# Design review: a minibinder against an AtpZ/AtpI family protein

The target is an AtpZ/AtpI family protein from unclassified Bacillota.

Target sequence: MNHLWLAVEFGTTVVMGFVIGMYVDSRTSSRPWGAIIGFLLGVLSGALSVKQSVNRMTRRNGGSRGRGR

Starting binder sequence: PSPEEEAKEIEEAIIVLYMQIGFLKHVGSKVINWIEDFVEDYKNAVDDDEDAEEKIKKAEKIKDIIIKIIKSIIDFVIENIKELIEKLKALQ

A model of the two together, with the target as the first chain:
Amino acid sequence: MNHLWLAVEFGTTVVMGFVIGMYVDSRTSSRPWGAIIGFLLGVLSGALSVKQSVNRMTRRNGGSRGRGR
Amino acid sequence: PSPEEEAKEIEEAIIVLYMQIGFLKHVGSKVINWIEDFVEDYKNAVDDDEDAEEKIKKAEKIKDIIIKIIKSIIDFVIENIKELIEKLKALQ
């Protein structure tokens, strides 16, 4: 179940970045720049969150097994 | 945690990472289509301008550059996710 949260977190971050970018664009008349930047930041931020979650998983399991890979 | 529980956690994480790659490819394609539609609308809006041909050529060039940047970042992230998948498989 908590691994589905990882998928929701990534997807939410990407969509939120894009939507926030579109909102900024509509307020500043800067289309499509905000949406593009928001999307890319969302993708990068979401990917970092996923990487951190996987690293926590591998360190937790590795410590339990006494293996240091 | 038992080795069986560890293996199950790893398997579930791998499945989720594959789902994220598919999602990213799908949403990336949608964003690129959105940009192409925006540029098409711009071209129609400037068609009556004195410098319409110049404006259209510049818009197309900027579009191509932006789409290349978006594809490069998406591919970079997908490759990083694939590396995480391989890292998890190595623990199995």
């Amino acid at each position: 179940m908590n691994h589905l949260w990882l998928a929701v977190e990534f997807g939410t971050t990407v969509v939120m970045g894009f939507v926030i970018g579109m909102y900024v664009d509509s307020r500043t008349s800067s289309r499509p720049w905000g949406a593009i930047i928001g999307f890319l930041l969302g993708v990068l931020s979401g990917a970092l969150s996923v990487k951190q979650s996987v690293n926590r998983m591998t360190r937790r399991n590795g410590g339990s097994r006494g293996r240091g890979r | 945690p038992s080795p069986e529980e560890e293996a199950k956690e790893i398997e579930e994480a791998i499945i989720v990472l594959y789902m994220q790659i598919g999602f990213l490819k799908h949403v990336g394609s949608k964003v690129i289509n959105w940009i192409e539609d925006f540029v098409e609308d711009y071209k129609n809006a400037v068609d009556d301008d004195e410098d319409a041909e110049e404006k259209i050529k510049k818009a197309e060039k900027i579009k191509d550059i932006i789409i290349k940047i978006i594809k490069s970042i998406i591919d970079f992230v997908i490759e990083n996710i694939k590396e995480l998948i391989e890292k998890l498989k190595a623990l199995q």

All structures and binding outcomes described here are computed predictions, not measurements.

## Round 1: Glu12Lys/Leu88Arg

Glu12Lys/Leu88Arg puts a positive charge on each of the binder's helices and ranks worse than the start, which remains the working design. Binder Glu12 rests against target His3 and binder Leu88 against target Val54, whereas neither replacement keeps a steady partner. The pose also shifts. Either substitution could be responsible.

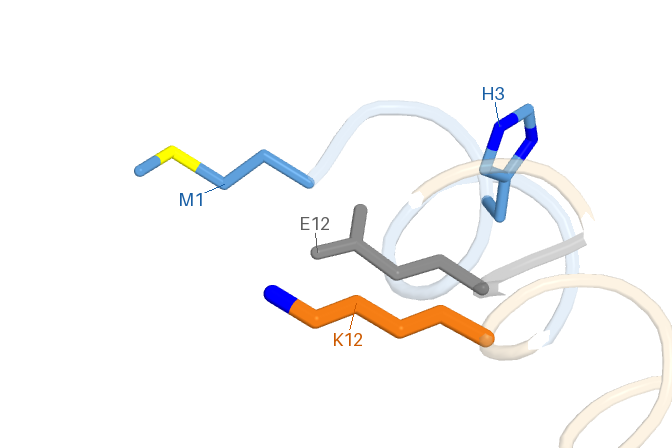
Glu12Lys, with the old side chain in gray, the new one in orange, and target Met1 and His3 in blue. These views use one predicted model apiece and draw its polar contacts as dashes; a bond that most other predictions lack is treated as absent in the text.

## Round 2: Val16Ile/Trp34Asp

Val16Ile/Trp34Asp, both in helix 1, gives a far poorer predicted binder. In the working design, Val16 touches target His3 and Ala7, while Trp34 covers target Phe18, Pro32 and Ala35. The variant cannot be placed reliably. Trading a broad ring for a small charged group on a nonpolar patch is the likelier cause, though the substitutions are not tested separately.

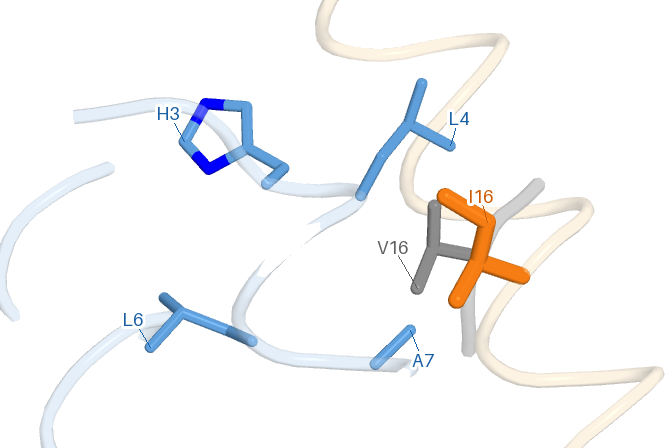
Val16Ile beside target His3, Leu4, Leu6 and Ala7.

## Round 3: Val31Leu

With Val31Leu in helix 1, the design is less likely to bind, by the model. The valine lies against target Phe39. Leucine is similarly hydrophobic and only one carbon larger, yet the variant has no dependable pose, so contacts cannot explain the decline.

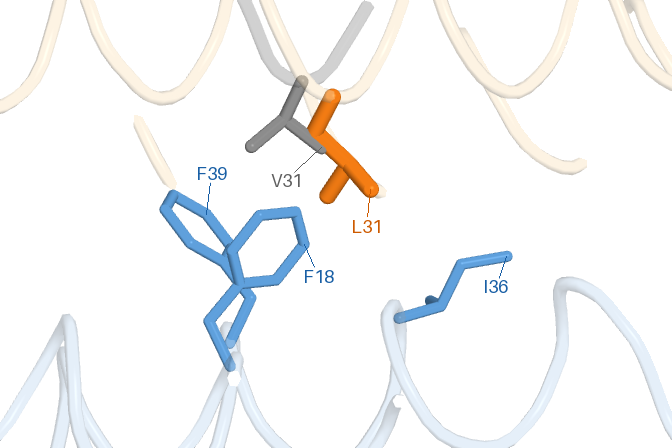
Val31Leu with target Phe18, Ile36 and Phe39.

## Round 4: Glu6Tyr/Phe23Tyr

Glu6Tyr/Phe23Tyr ranks about the same and is not kept. Near the start of helix 1, position 6 exchanges a salt bridge to target Arg65 for contact with target Asn61. Binder Tyr23 retains the phenylalanine's packing against target Phe10, Gly11 and Val14, and adds a hydrogen bond to the Gly11 backbone. The effects may be small or may cancel.

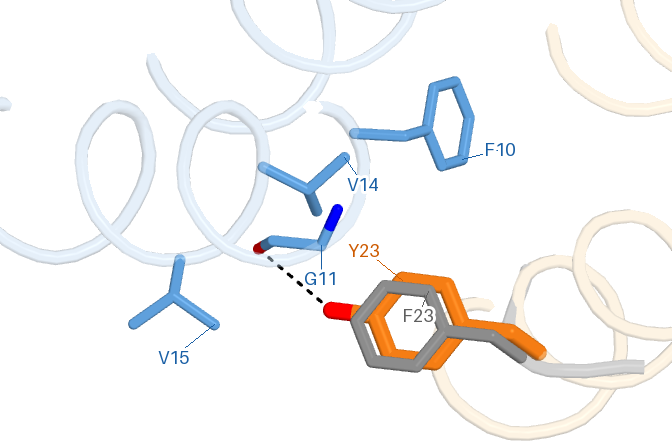
Phe23Tyr among target Phe10, Gly11, Val14 and Val15.

## Round 5: Gln20Asp/Val31Leu/Ile35Leu

Gln20Asp/Val31Leu/Ile35Leu, all in helix 1, yields a far better predicted binder and becomes the working design. The pose shifts. Binder Leu31 reaches target Ala35 and Ile36 as well as Phe39, and position 35 moves from target Ile36 to Pro32 and Trp33. Binder Asp20 keeps target Phe10 but leaves Val50, while binder Ala13 moves from target Met57 to His3 and Leu4.

Val31Leu alone ranks worse, so its value appears to depend on its companions. They may permit a pose that seats the longer side chain in the hydrophobic patch, but no single substitution can take the credit.

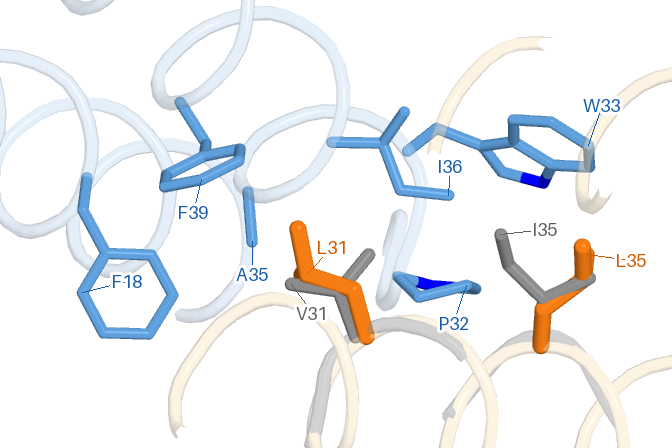
Val31Leu/Ile35Leu near target Pro32, Trp33, Ala35, Ile36 and Phe39, with the old binder laid onto the new pose.

## Round 6: Glu9His

Glu9His, early in helix 1, ranks far worse. In the working design, the glutamate nestles against target His3 and Leu4, hydrogen bonding to their backbone and to the His3 side chain. Histidine only touches target Met1. A carboxylate suits the exposed backbone amides at the start of a helix, and losing that match probably explains the drop.

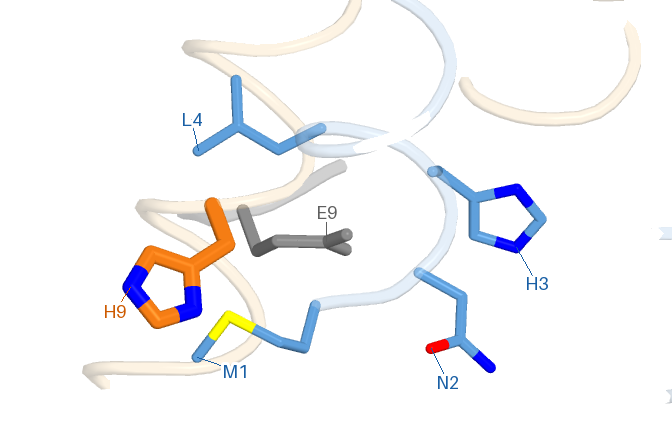
Glu9His beside target Met1, Asn2, His3 and Leu4.

## Round 7: Leu84Tyr

Leu84Tyr in helix 2 makes the design more likely to bind, by the model, and is carried forward. In the current pose, the leucine has no consistent partner. Tyrosine reaches target Val54 and hydrogen bonds to target His3, suggesting that this site rewards a long aromatic side chain with a polar tip.

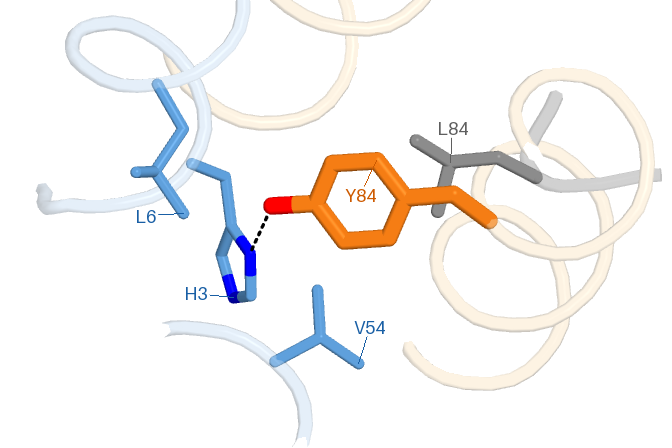
Leu84Tyr with target His3, Leu6 and Val54.

## Round 8: Phe23Met/Ile81Leu

Phe23Met/Ile81Leu ranks better, and both substitutions join the working design. Their partners are unchanged: target Val14 and Val15 for position 23 in helix 1, and target Phe10 for position 81 in helix 2. Binder Tyr84, however, now also meets target Leu6. A subtle improvement in fit is plausible, with each substitution's share unknown.

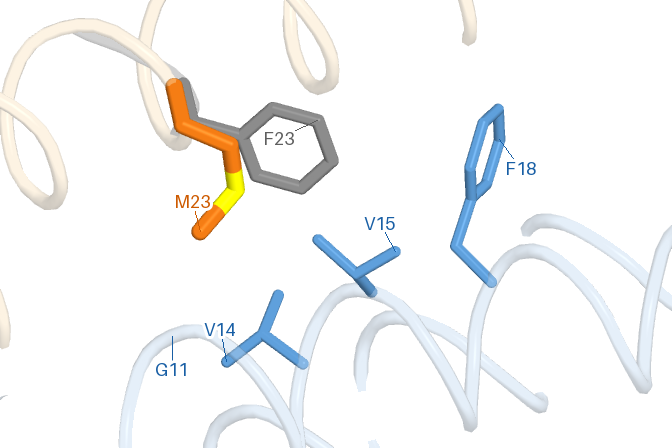
Phe23Met near target Gly11, Val14, Val15 and Phe18.

## Round 9: Ile10Leu/Leu35Phe/Leu88Arg

The Ile10Leu/Leu35Phe/Leu88Arg variant is a far poorer predicted binder. Beforehand, binder Ile10 only grazes target His3, binder Leu88 packs against that histidine, and binder Leu35 sits on target Pro32 and Trp33. Afterward, no trustworthy pose emerges. Bulk at position 35 or charge at 88 could be the cause.

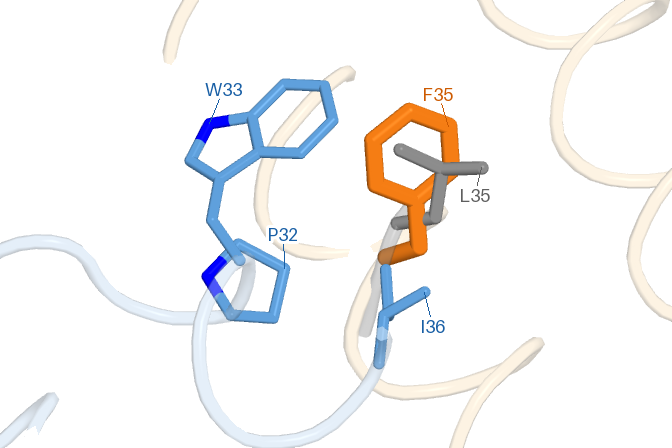
Leu35Phe beside target Pro32, Trp33 and Ile36.

## Round 10: Leu17Gln/Phe38Tyr/Leu88Trp

By the model, Leu17Gln/Phe38Tyr/Leu88Trp is far less likely to bind. The original side chains meet target Ala7 (from position 17), Pro32 and Trp33 (from 38), and His3 (from 88). The variant's placement is uncertain. It adds polarity at nonpolar contacts and bulk near the end of helix 2, and these effects cannot be separated.

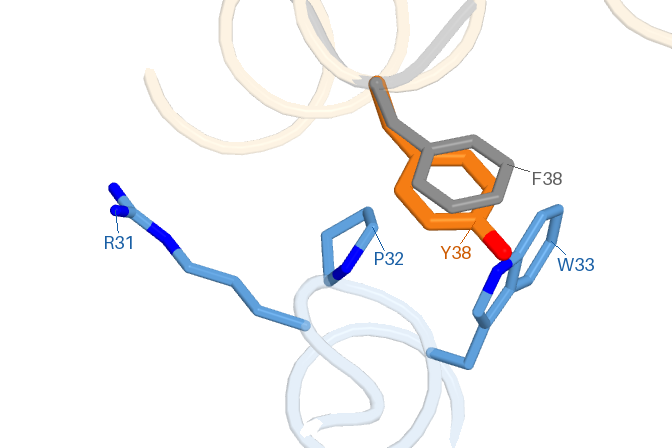
Phe38Tyr near target Arg31, Pro32 and Trp33, with the variant laid onto the earlier design's pose.

## Round 11: Tyr84Thr/Leu88Arg

Tyr84Thr/Leu88Arg, on neighboring turns of helix 2, ranks far worse. Threonine loses the tyrosine's hydrogen bond to target His3 and its packing with target Leu6, Val50 and Val54. Binder Leu81 also leaves target Phe10. Binder Arg88 keeps the leucine's contact with His3 and adds a hydrogen bond, so the short side chain at 84 is the stronger suspect.

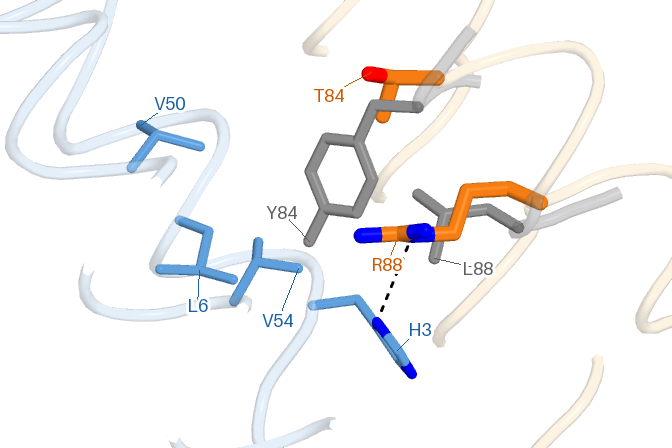
Tyr84Thr/Leu88Arg with target His3, Leu6, Val50 and Val54.

## Round 12: Glu9Tyr/Ala13Ile/Ile73Pro

Glu9Tyr/Ala13Ile/Ile73Pro produces a much poorer predicted binder. Binder Tyr9 hydrogen bonds to the backbone of target Met1, Asn2 and Leu4 instead of His3, and binder Ile13 keeps the alanine's partners, His3 and Leu4. Binder Pro73 only brushes target Leu40, where isoleucine packs.

Proline may distort helix 2, which would fit binder Val77 and Leu81 losing target Val43 and Phe10, respectively. Removing Glu9 may also contribute.

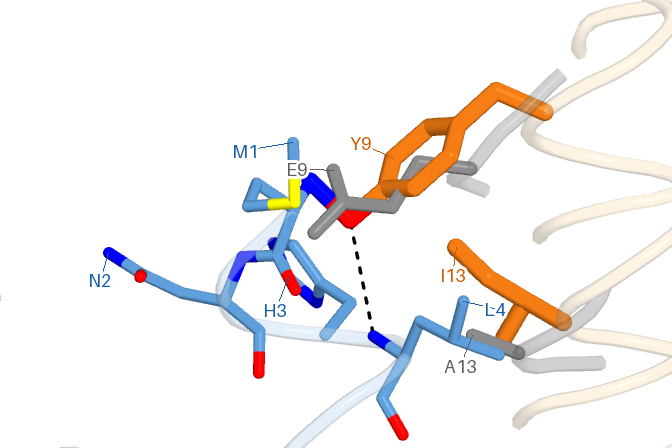
Glu9Tyr/Ala13Ile beside target Met1, Asn2, His3 and Leu4.

## Round 13: Glu9Gln/Tyr84Asp

Glu9Gln/Tyr84Asp leaves the design far less likely to bind, by the model. Both positions lose their hydrogen bonds to target His3. Glutamine scarcely reaches that residue, and aspartate retains only target Val54. Binder Ala13 and Leu17 also lose their partners while mid-helix contacts appear, suggesting a looser hold on the target's N-terminal end.

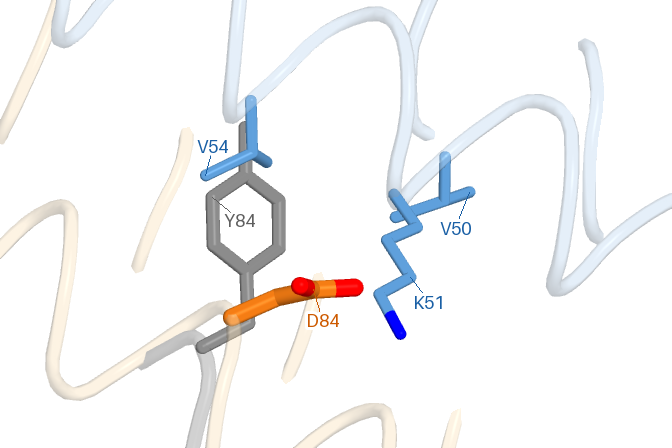
Tyr84Asp near target Val50, Lys51 and Val54, with the old binder laid onto the new pose.

## Round 14: Glu9Ser/Tyr84Gln

Glu9Ser/Tyr84Gln ranks far worse than the working design. Serine hydrogen bonds to target His3, but the glutamate's backbone bond is gone. Glutamine lies against target Lys51 and Val54, giving up His3, Leu6 and Val50. Being able to form hydrogen bonds seems insufficient for this pair of positions; reach and shape probably matter too.

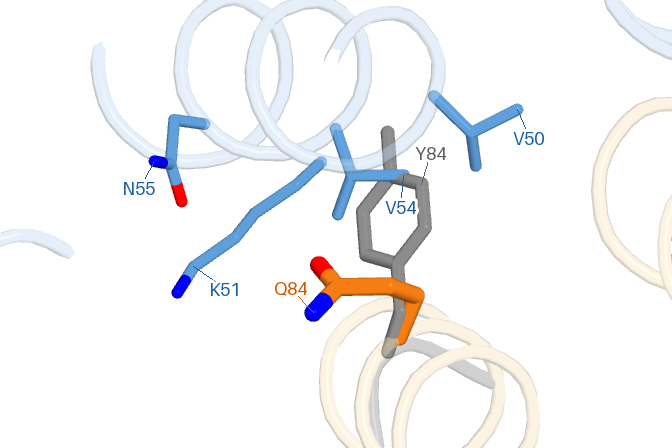
Tyr84Gln near target Val50, Lys51, Val54 and Asn55, with the old binder laid onto the new pose.

## Round 15: Glu12Gln/Leu17Tyr/Asp20Ala

Glu12Gln/Leu17Tyr/Asp20Ala, along helix 1, is a far poorer predicted binder. The original residues touch target Leu4, Ala7 and Phe10, respectively, and the variant finds no convincing pose. A hydroxyl at position 17 or lost packing at 20 might be costly, but there are no reliable new contacts to settle the matter.

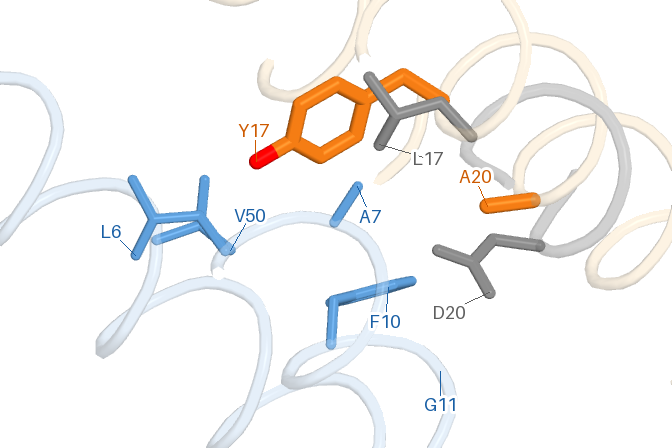
Leu17Tyr/Asp20Ala with target Leu6, Ala7, Phe10, Gly11 and Val50.

## Round 16: Leu17Met

With Leu17Met, the design is about as likely to bind, by the model, and leucine stays. Methionine preserves the contact with target Ala7, as might be expected of a similarly sized hydrophobic residue. Binder Glu9 gains a hydrogen bond to target Asn2 without evident benefit.

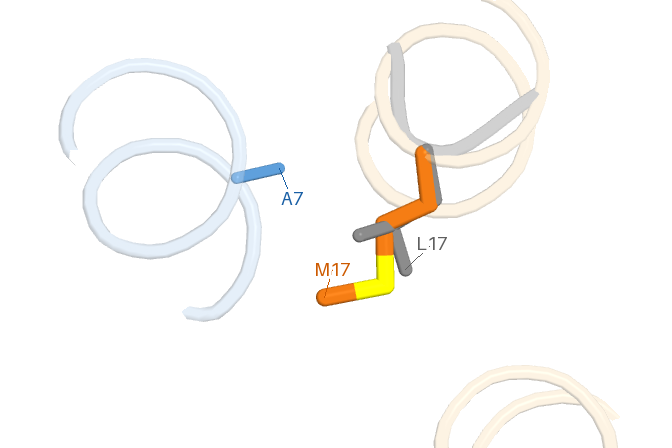
Leu17Met beside target Ala7.

## Round 17: Leu17Phe/Asp64Asn

Leu17Phe/Asp64Asn ranks about level with the working design and is not adopted. Phenylalanine still meets target Ala7, and position 64 in helix 2 has no lasting target contact in either form. Binder Trp34 gains target Ala35, while binder Tyr84 loses target Val54. Position 17 apparently accepts a ring, so ring bulk alone is unlikely to explain round 15.

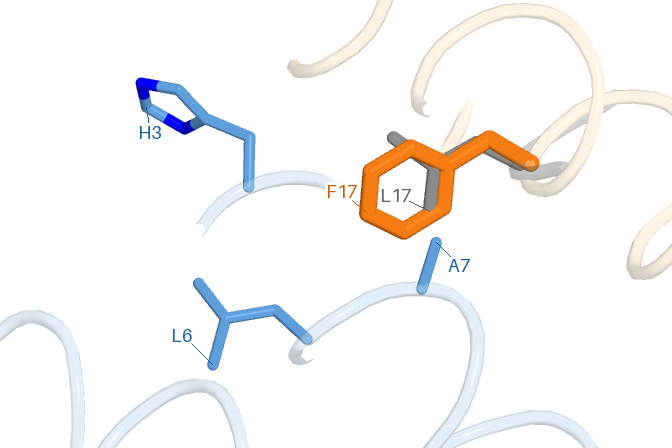
Leu17Phe near target His3, Leu6 and Ala7.

## Round 18: Leu31Tyr

Leu31Tyr makes a far poorer predicted binder. The leucine sits among target Phe18, Ala35, Ile36 and Phe39, and with tyrosine the binder can no longer be positioned with confidence. This nonpolar pocket probably cannot accommodate a longer, rigid ring ending in a hydroxyl.

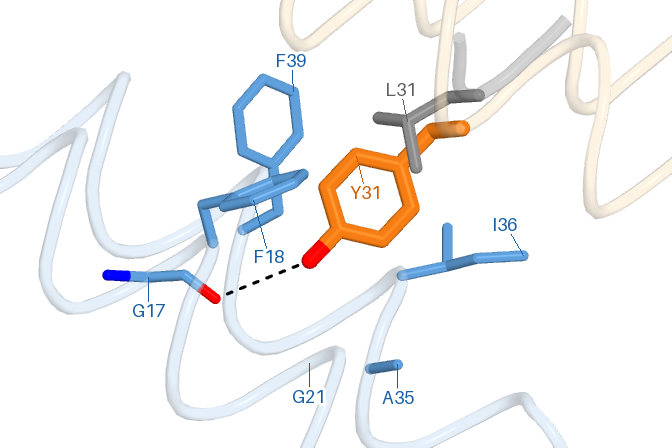
Leu31Tyr among target Gly17, Phe18, Gly21, Ala35, Ile36 and Phe39.

## Round 19: Glu12Asn

Glu12Asn in helix 1 ranks about the same, so the working design keeps glutamate. Both side chains rest against target Leu4, which suggests that this contact needs neither the negative charge nor the glutamate's full length.

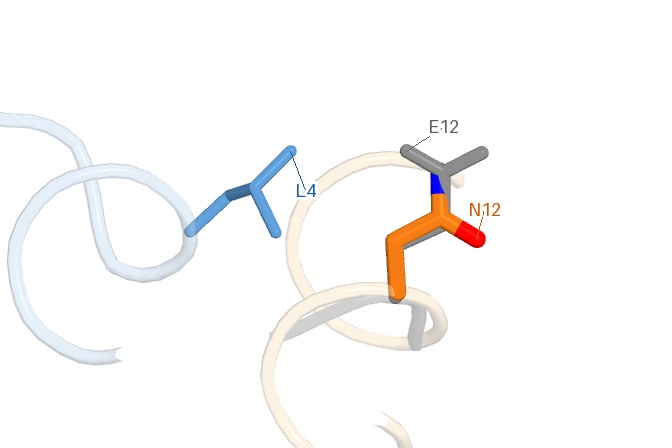
Glu12Asn beside target Leu4.

## Final design: Gln20Asp/Phe23Met/Val31Leu/Ile35Leu/Ile81Leu/Leu84Tyr

The best design overall combines the substitutions from rounds 5, 7 and 8. It ranks far better than the start, and its interface is predicted with confidence.

Final binder sequence: PSPEEEAKEIEEAIIVLYMDIGMLKHVGSKLINWLEDFVEDYKNAVDDDEDAEEKIKKAEKIKDIIIKIIKSIIDFVIENLKEYIEKLKALQ

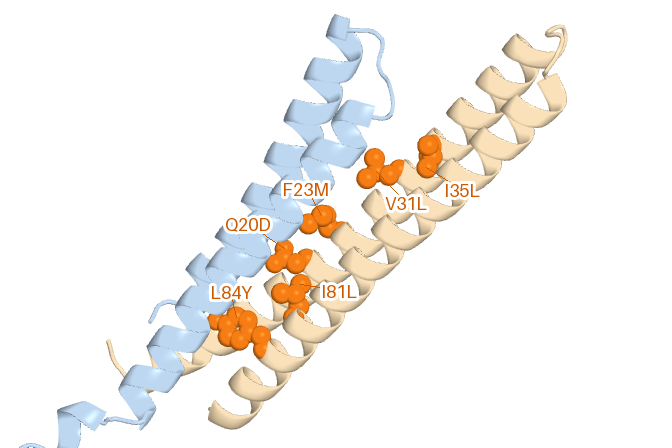
The whole final complex, with the target in pale blue, the binder in pale orange, and side chains that differ from the start as orange spheres.

## What this target wants from a binder

The predictions favor a long, mostly hydrophobic face across both helices, with polar anchors at target His3. Binder position 9 favors glutamate, which hydrogen bonds to the target backbone. Position 84 favors tyrosine, which bonds to His3 while packing against target Leu6, Val50 and Val54. Single substitutions support both choices.

At the other end, binder Leu31 fills the pocket formed by target Phe18, Ala35, Ile36 and Phe39, but it is favored only as tested alongside binder Asp20 and Leu35. Binder Trp34, Leu35 and Phe38 together cover target Pro32 and Trp33. In the middle, binder Met23 and Leu81 are favored as a pair, against target Val14, Val15 and Phe10. Binder Leu24, Val27, Ile66, Ile70, Ile73, Ile74 and Val77 supply further nonpolar packing, though none is varied alone.

There is latitude at binder position 17, which accepts methionine or phenylalanine, and at 12, which accepts asparagine. The predictions argue against replacing binder Glu9 or Tyr84 with the residues tried, and against tyrosine at 31. Aspartate at 34, proline at 73 and arginine at 88 also warrant caution, although each appears only in combination with other substitutions.